Mutations in an antibody Fv modelled against endoribonuclease L-PSP

The starting design is an antibody Fv set against endoribonuclease L-PSP from Coriobacteriia. All structures and binding outcomes here are computed predictions, not measurements.

Target sequence: MKYSINAALAPEALGPYSQGTTAGRLVFAAGQVAVREDDPSRLVDGGITEQTERVIQIVSVLLAEAGCTLADVAQTTVYLADLDDLDAMNEVYGRHFVTPAPARSVVEVARLPLGALVEMDCVACR

Starting design: VH: EVQLVESGGGLVQPGGSLRLSCAASGFIISERGMSWVRQAPGKGLEWVSVILYDGRIYYADSVKGRFTISRHNSKNTLYLQMNSLRAEDTAVYYCARGRKSLRVWGQGTTVTVSS VL: DIVMTQSPSFLSASVGDRVTITCRASQGDEYNTVAWYQQKPGKAPKLLIYAVKILKSGVPSRFSGSGSGTEFTLTISSLQPEDFATYYCQQLDDNNRLTFGQGTKLEIK

Structure prediction before any mutation:
């Protein structure tokens, strides 16, 4: 049975989607960009490092609503505006996703919401 | 350490040919966009060609049909084959990594097309 | 094809001045691709700013980028002696071709 995740400390869904969902043991986090806590219409200041930190922070909040931590993440998909940011994104990512790391895809896209440098979604298992 | 080193420049007569090489280290060349950019003496930057990670290739109109970009993945080396050279091809040629922006540049190699 | 027109072509300013260089594109920057490069005499260009406003790691914070649509600016908030260089803007078109502006030579007085 599918249930929605409604985390007060995560950005509201601005469209026909949920912040995340649960289905049995599986937890799905919607793709997140690095919006400011005080103004979700704007990105955090800084570049790929700051945006990756903020995206992972938001995902952690969503997962916590379903009783998961980043250690429970089985799969991530990372969307980059520019693959030349890969190494800097990996430096942040590797500090948060420790062994055994999630399965992962990284892709370059034409653009992301708000002109973001990075977006990430994930699947966790509780 | 990420590094790009160009070679193969020199003096060549009009109508001649020359092959430039760019040896890459610290990353895998086939996973990134790679470009050639040139700069004529006292002039600005002119993009010449790109090969994307998936093998798509694009050229500036000024070199299309005369220049061929390629890469040798096991040697981690980018090439520019220049045929039917003209005086206006005289420039410093840089290889650079990136698609939307050029993050890493080599030192350049000089091509002079003169009789 | 995109044409990138920089203004001014030449600029002379004093240490400590605020300097602004403008780049006008013949087509809008739908994919947020505008970048700025610095080139010192005898050296390869180096990237300062990408994605219109994102400062590359290691670039001093006195550099900033802004703009949208067809008009973009590079600003140096307090000019330093080492900022003597030629500056280029760049855009990526819909056909994966890069186009550079003609350059702005900045001389420090």
């Amino acid at each position: 049975m599918k249930y929605s995740i409604n985390a007060a400390l995560a950005p509201e869904a601005l469209g026909p989607y949920s912040q995340g969902t649960t289905a049995g043991r599986l937890v799905f986090a919607a793709g997140q960009v690095a919006v400011r806590e005080d103004d979700p219409s704007r990105l955090v200041d800084g570049g790929i490092t700051e945006q990756t930190e903020r995206v992972i922070q938001i995902v952690s909040v969503l997962l916590a609503e379903a009783g998961c931590t980043l250690a429970d993440v089985a799969q991530t998909t990372v969307y980059l505006a520019d693959l030349d940011d890969l190494d800097a994104m990996n430096e942040v990512y590797g500090r948060h996703f420790v062994t055994p790391a999630p399965a992962r895809s990284v892709v370059e896209v034409a653009r992301l919401p708000l002109g973001a440098l990075v977006e990430m979604d994930c699947v966790a298992c509780r | 350490e990420v590094q790009l080193v160009e070679s193969g420049g020199g003096l060549v007569q009009p109508g001649g040919s020359l092959r430039l090489s760019c040896a890459a280290s610290g990353f895998i060349i086939s996973e990134r966009g790679m470009s050639w950019v040139r700069q004529a003496p006292g002039k600005g930057l002119e993009w010449v060609s790109v090969i994307l990670y998936d093998g798509r290739i694009y050229y500036a109109d000024s070199v299309k049909g005369r220049f061929t970009i390629s890469r040798h993945n096991s040697k981690n080396t980018l090439y520019l084959q220049m045929n039917s050279l003209r005086a206006e091809d005289t420039a410093v040629y840089y290889c650079a990594r990136g698609r939307k922006s050029l993050r890493v540049w080599g030192q350049g190699t000089t091509v002079t097309v003169s009789s | 094809d995109i044409v990138m027109t920089q203004s001014p072509s030449f600029l002379s300013a004093s240490v400590g001045d605020r300097v602004t260089i403008t780049c006008r594109a013949s087509q809008g920057d739908e994919y947020n691709t505008v970048a700025w490069y610095q080139q010192k005499p005898g050296k390869a260009p180096k990237l300062l700013i990408y994605a219109v406003k994102i400062l590359k790691s290691g670039v001093p914070s006195r550099f900033s980028g802004s703009g949208s649509g067809t008009e973009f600016t590079l600003t140096i908030s307090s000019l330093q002696p080492e900022d003597f260089a030629t500056y280029y803007c760049q855009q990526l078109d819909d056909n994966n071709r890069l186009t550079f502006g003609q350059g702005t030579k900045l001389e420090i007085k």

Binder residues are marked HC (heavy chain) or LC (light chain), and unmarked residues belong to the target. Numbering is sequential along each chain.

The heavy chain presents basic side chains to an acidic patch. HC Arg32 in CDR-H1 forms salt bridges with Asp84 and Asp87 on a target helix. In CDR-H3, HC Arg97 pairs with Asp84, HC Arg103 with Asp82 and Asp85, and HC Arg99 with Glu108, while HC Lys100 hydrogen-bonds to the backbone of Ala81, Val109 and Ala110.

On the light chain, LC Tyr50 hydrogen-bonds to Asp85 and LC Ile54 rests on Leu117. LC Tyr31 lies against the loop residues Ala110 and Arg111, and the LC Glu30 backbone hydrogen-bonds to Arg111.

(1) Grafting HC I29V onto the starting design leaves its predicted grip about the same. Neither isoleucine nor the shorter valine holds a target contact at this CDR-H1 position. The starting design remains the incumbent.

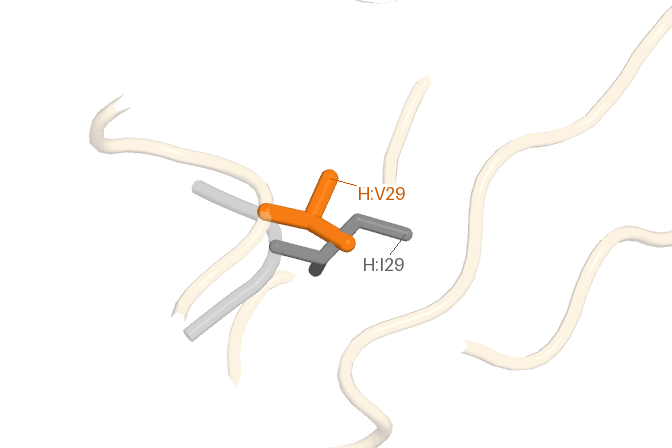
HC I29V has no target residue near enough to draw; close-ups show old side chains in gray, new ones in orange and target residues in blue. Throughout, dashed lines are the polar contacts of just the one model drawn; a bond that most other predictions lack is treated as absent in the text.

(2) Modelling HC L52R/LC Y31I suggests essentially unchanged binding. The new CDR-H2 arginine only grazes Glu108, and the CDR-L1 isoleucine loses the tyrosine's packing against Ala110 and Arg111. HC Arg103 gains a hydrogen bond to the Asp84 backbone, while LC Glu30 trades its backbone bond to Arg111 for a salt bridge. Gains and losses may cancel, and the variant is set aside.

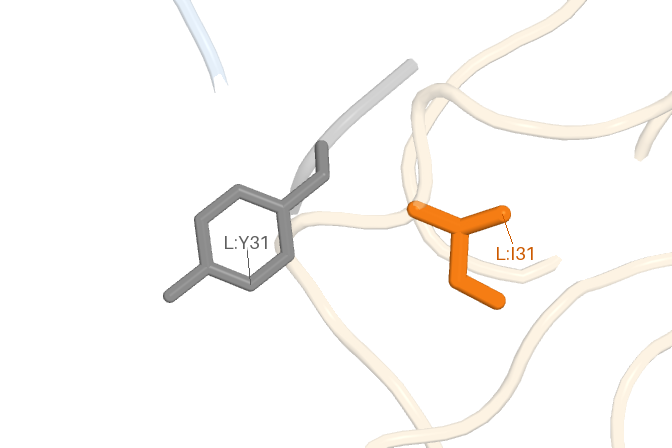
LC Y31I is shown with the old binder laid onto the new pose and no target residue in drawing range.

(3) LC N95S makes the binder engage the target much as before in the prediction. In this design, neither asparagine nor serine at this CDR-L3 site makes a lasting target contact. The incumbent stays.

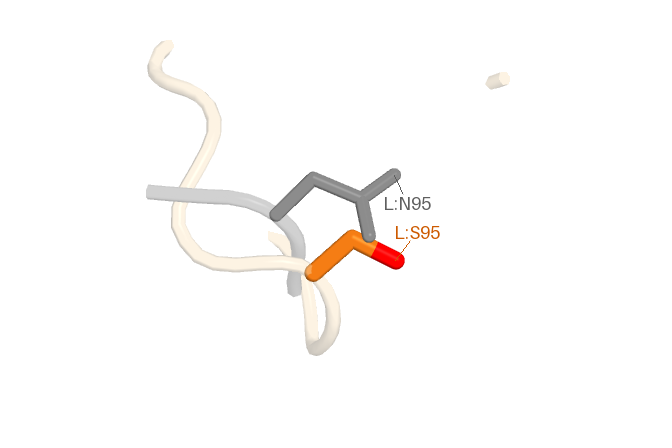
LC N95S is shown with no target residue close enough to draw.

(4) Following HC L52R alone, the Fv is predicted to bind more strongly, and this variant becomes the incumbent. The leucine has no stable contact, whereas the arginine brushes Glu108 and adds positive charge near an acidic surface, which may help. HC Arg97 now packs against Asp84 and HC Arg103 bonds to that residue's backbone, although LC Tyr31 slips off Arg111. The comparison suggests that LC Y31I offsets this benefit in variant 2.

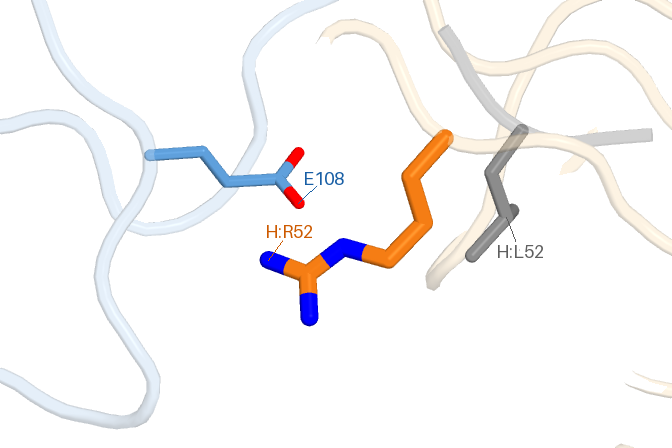
HC L52R is shown beside target Glu108.

(5) Adding LC D93S to the incumbent improves its modelled grip, and the mutation is kept. Neither residue at this CDR-L3 position steadily touches the target, but nearby LC Asn95 now settles against Ala110. The benefit may be indirect, through loop shape or the removal of a negative charge.

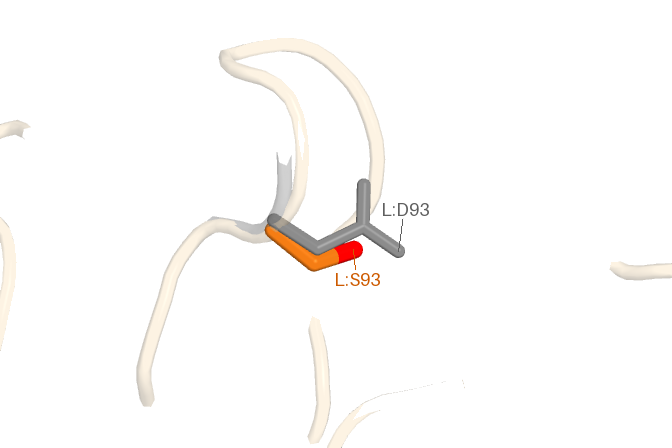
LC D93S is shown with no target residue in drawing range.

(6) Modelling LC N95S on the new incumbent suggests poorer binding, so it is dropped. Serine gives up the asparagine's contact with Ala110, although HC Arg32 gains one with Leu86. The mutation that is neutral in variant 3 probably hurts here because there is now a contact to lose.

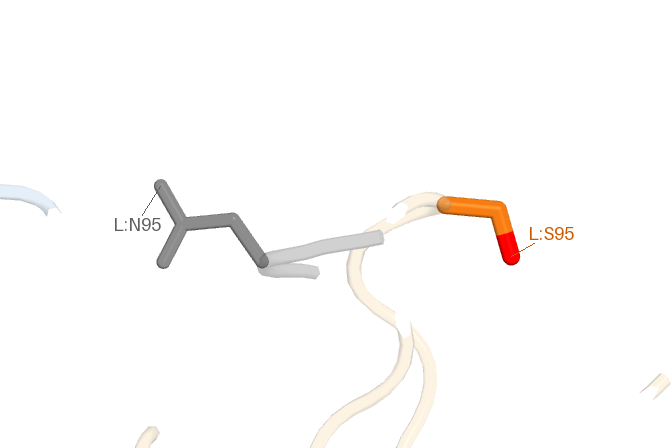
LC N95S is shown with the old binder overlaid on the new pose and no target residue near enough to draw.

(7) HC Y53R/LC D29E makes predicted binding far worse, and the incumbent stands. In CDR-H2, arginine lies against Leu83 as the tyrosine does, but a charged group may suit that hydrophobic neighbour less than a ring. In CDR-L1, glutamate loses the aspartate's faint contact with Arg111. LC Glu30 and LC Tyr31 gain contacts with Arg111, while packing is lost between HC Arg97 and Asp84 and between LC Asn95 and Ala110. Neither mutation can be blamed alone.

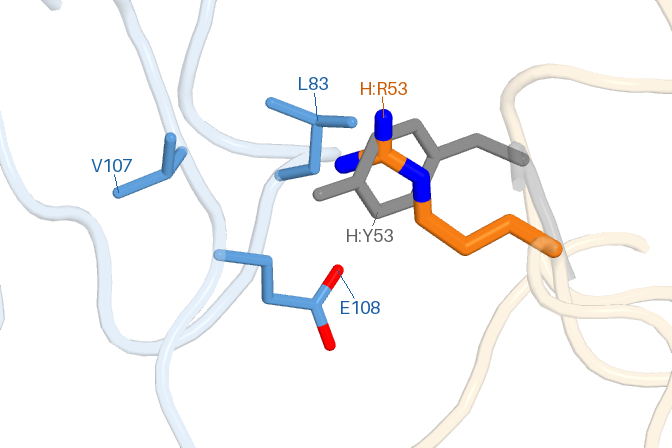
HC Y53R is shown with target Leu83, Val107 and Glu108.

(8) Following LC Y50R, the Fv is expected to bind far more weakly, and the variant is discarded. The framework tyrosine both hydrogen-bonds to Asp85 and packs against it, whereas arginine offers only a salt bridge. Complementary charge apparently cannot replace the fit of the ring.

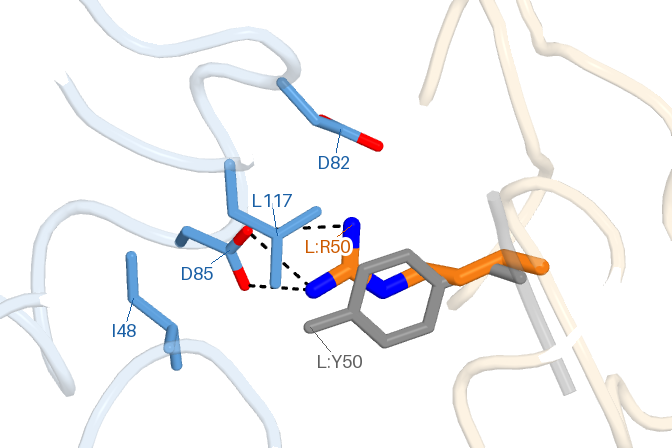
LC Y50R is shown among target Ile48, Asp82, Asp85 and Leu117.

(9) Grafting LC D29T/Y31N onto the incumbent greatly loosens its predicted grip, and neither mutation is kept. In CDR-L1, threonine loses a glancing contact with Arg111, and asparagine loses the ring's packing against Ala110. The LC Glu30 backbone bond to Arg111 and the LC Asn95 contact with Ala110 also go. A weaker hold on this target loop is the likely cause, though each mutation's share is unknown.

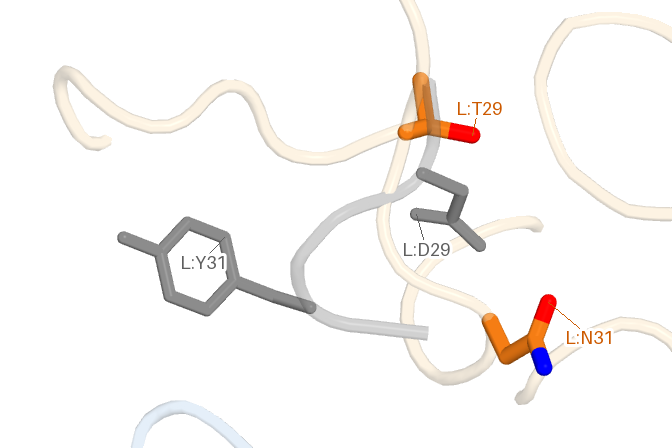
LC D29T/Y31N is shown with the old binder laid onto the new pose and no target residue in range.

(10) Modelling LC N32S suggests much poorer binding, so the incumbent stays. The CDR-L1 asparagine only skims Arg111 and Gly115, and serine holds neither. Although LC Asp29 gains a salt bridge to Arg111, LC Glu30 loses its backbone bond, LC Tyr31 shifts from Ala110 to Arg111, and HC Arg97 stops packing against Asp84. The asparagine may help position its loop.

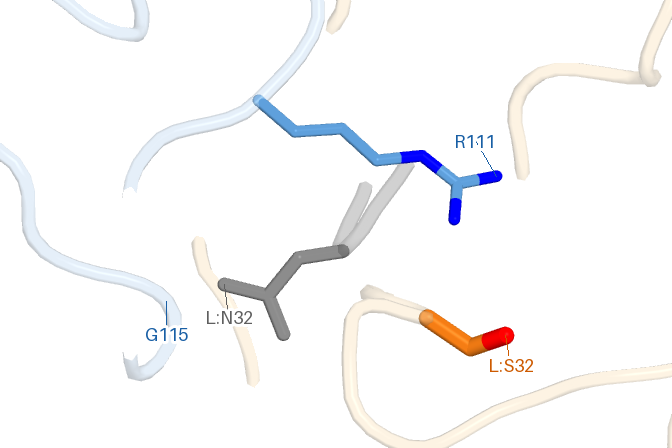
LC N32S is shown with target Arg111 and Gly115.

(11) HC R103D makes computed binding far worse and is rejected. This CDR-H3 arginine bridges Asp82 and Asp85, lies against Asp84 and bonds to its backbone. With aspartate, the Fv cannot be placed reliably on the target, plausibly because the acidic patch repels the reversed charge.

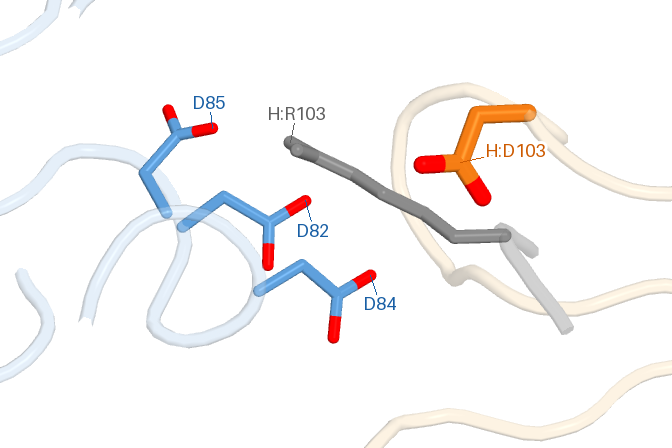
HC R103D is shown with target Asp82, Asp84 and Asp85.

(12) Following HC R99V/LC Y31W, the Fv is predicted to bind more weakly, and the pair is dropped. Valine in CDR-H3 reduces the Glu108 salt bridge to a marginal contact, while tryptophan preserves CDR-L1 packing against Ala110. HC Lys100 gains packing on that alanine and LC Asn95 loses it. The missing salt bridge is a plausible cost, but neither mutation is tested alone.

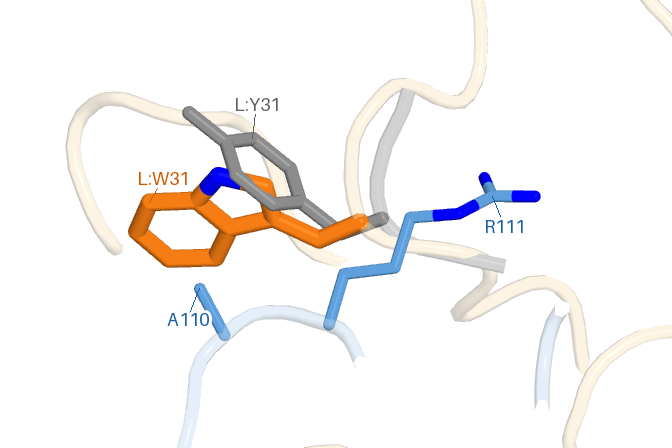
LC Y31W is shown with target Ala110 and Arg111.

(13) Adding HC G98S sharply loosens the modelled grip, and the incumbent is retained. Glycine and serine both just reach Asp84, and the only contact lost is the packing of HC Arg97 against it. That hardly explains so large a drop; CDR-H3 may need glycine's small size or backbone freedom.

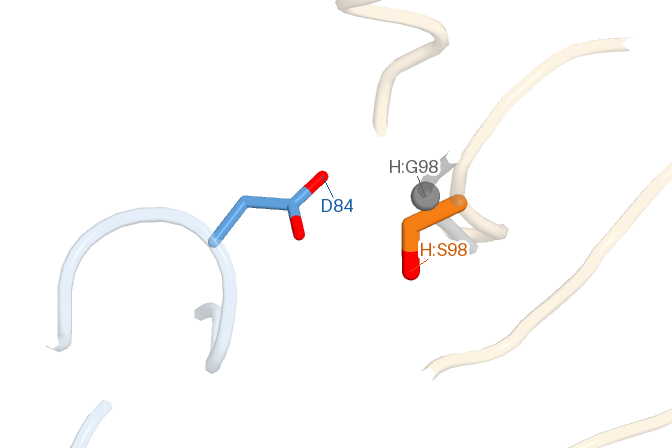
HC G98S is shown beside target Asp84.

(14) Modelling HC R97K/LC K56H suggests better binding, and both mutations are kept. Lysine in CDR-H3 retains the salt bridge to Asp84 without the arginine's packing. At the CDR-L2 position, neither lysine nor histidine makes a persistent target contact. The contacts do not explain the gain, and neither mutation can take sole credit.

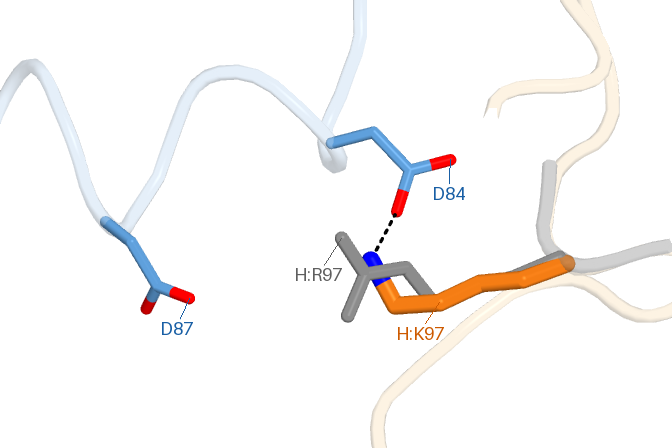
HC R97K is shown with target Asp84 and Asp87.

The best design overall carries HC L52R/R97K and LC K56H/D93S. It is predicted to bind far better than the start, and its interface is modelled with confidence.

Final design: VH: EVQLVESGGGLVQPGGSLRLSCAASGFIISERGMSWVRQAPGKGLEWVSVIRYDGRIYYADSVKGRFTISRHNSKNTLYLQMNSLRAEDTAVYYCAKGRKSLRVWGQGTTVTVSS VL: DIVMTQSPSFLSASVGDRVTITCRASQGDEYNTVAWYQQKPGKAPKLLIYAVKILHSGVPSRFSGSGSGTEFTLTISSLQPEDFATYYCQQLSDNNRLTFGQGTKLEIK

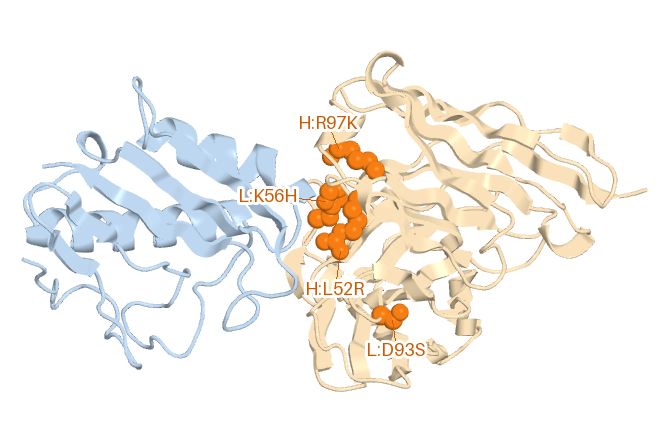
The final complex is shown with the target in pale blue, the binder in pale orange and the side chains that differ from the start as orange spheres.

The predictions favor a binder that meets Asp82, Asp84, Asp85, Asp87 and Glu108 with basic side chains: HC Arg32, HC Arg99, HC Arg103 and lysine or arginine at HC position 97, with HC Arg52 nearby. HC Lys100 bonds to the target backbone, and HC Ser101 to Asp82.

Around these charges, they favor rings and close packing: LC Tyr50 on Asp85, HC Tyr53 on Leu83, LC Tyr31 and LC Asn95 on Ala110, LC Asn32 on Arg111, and LC Ile54 on Gly47 and Leu117. Serine is preferred to aspartate at LC position 93. They disfavor an acid at HC position 103, arginine in place of LC Tyr50, and serine in place of HC Gly98, LC Asn32 or, once it reaches Ala110, LC Asn95.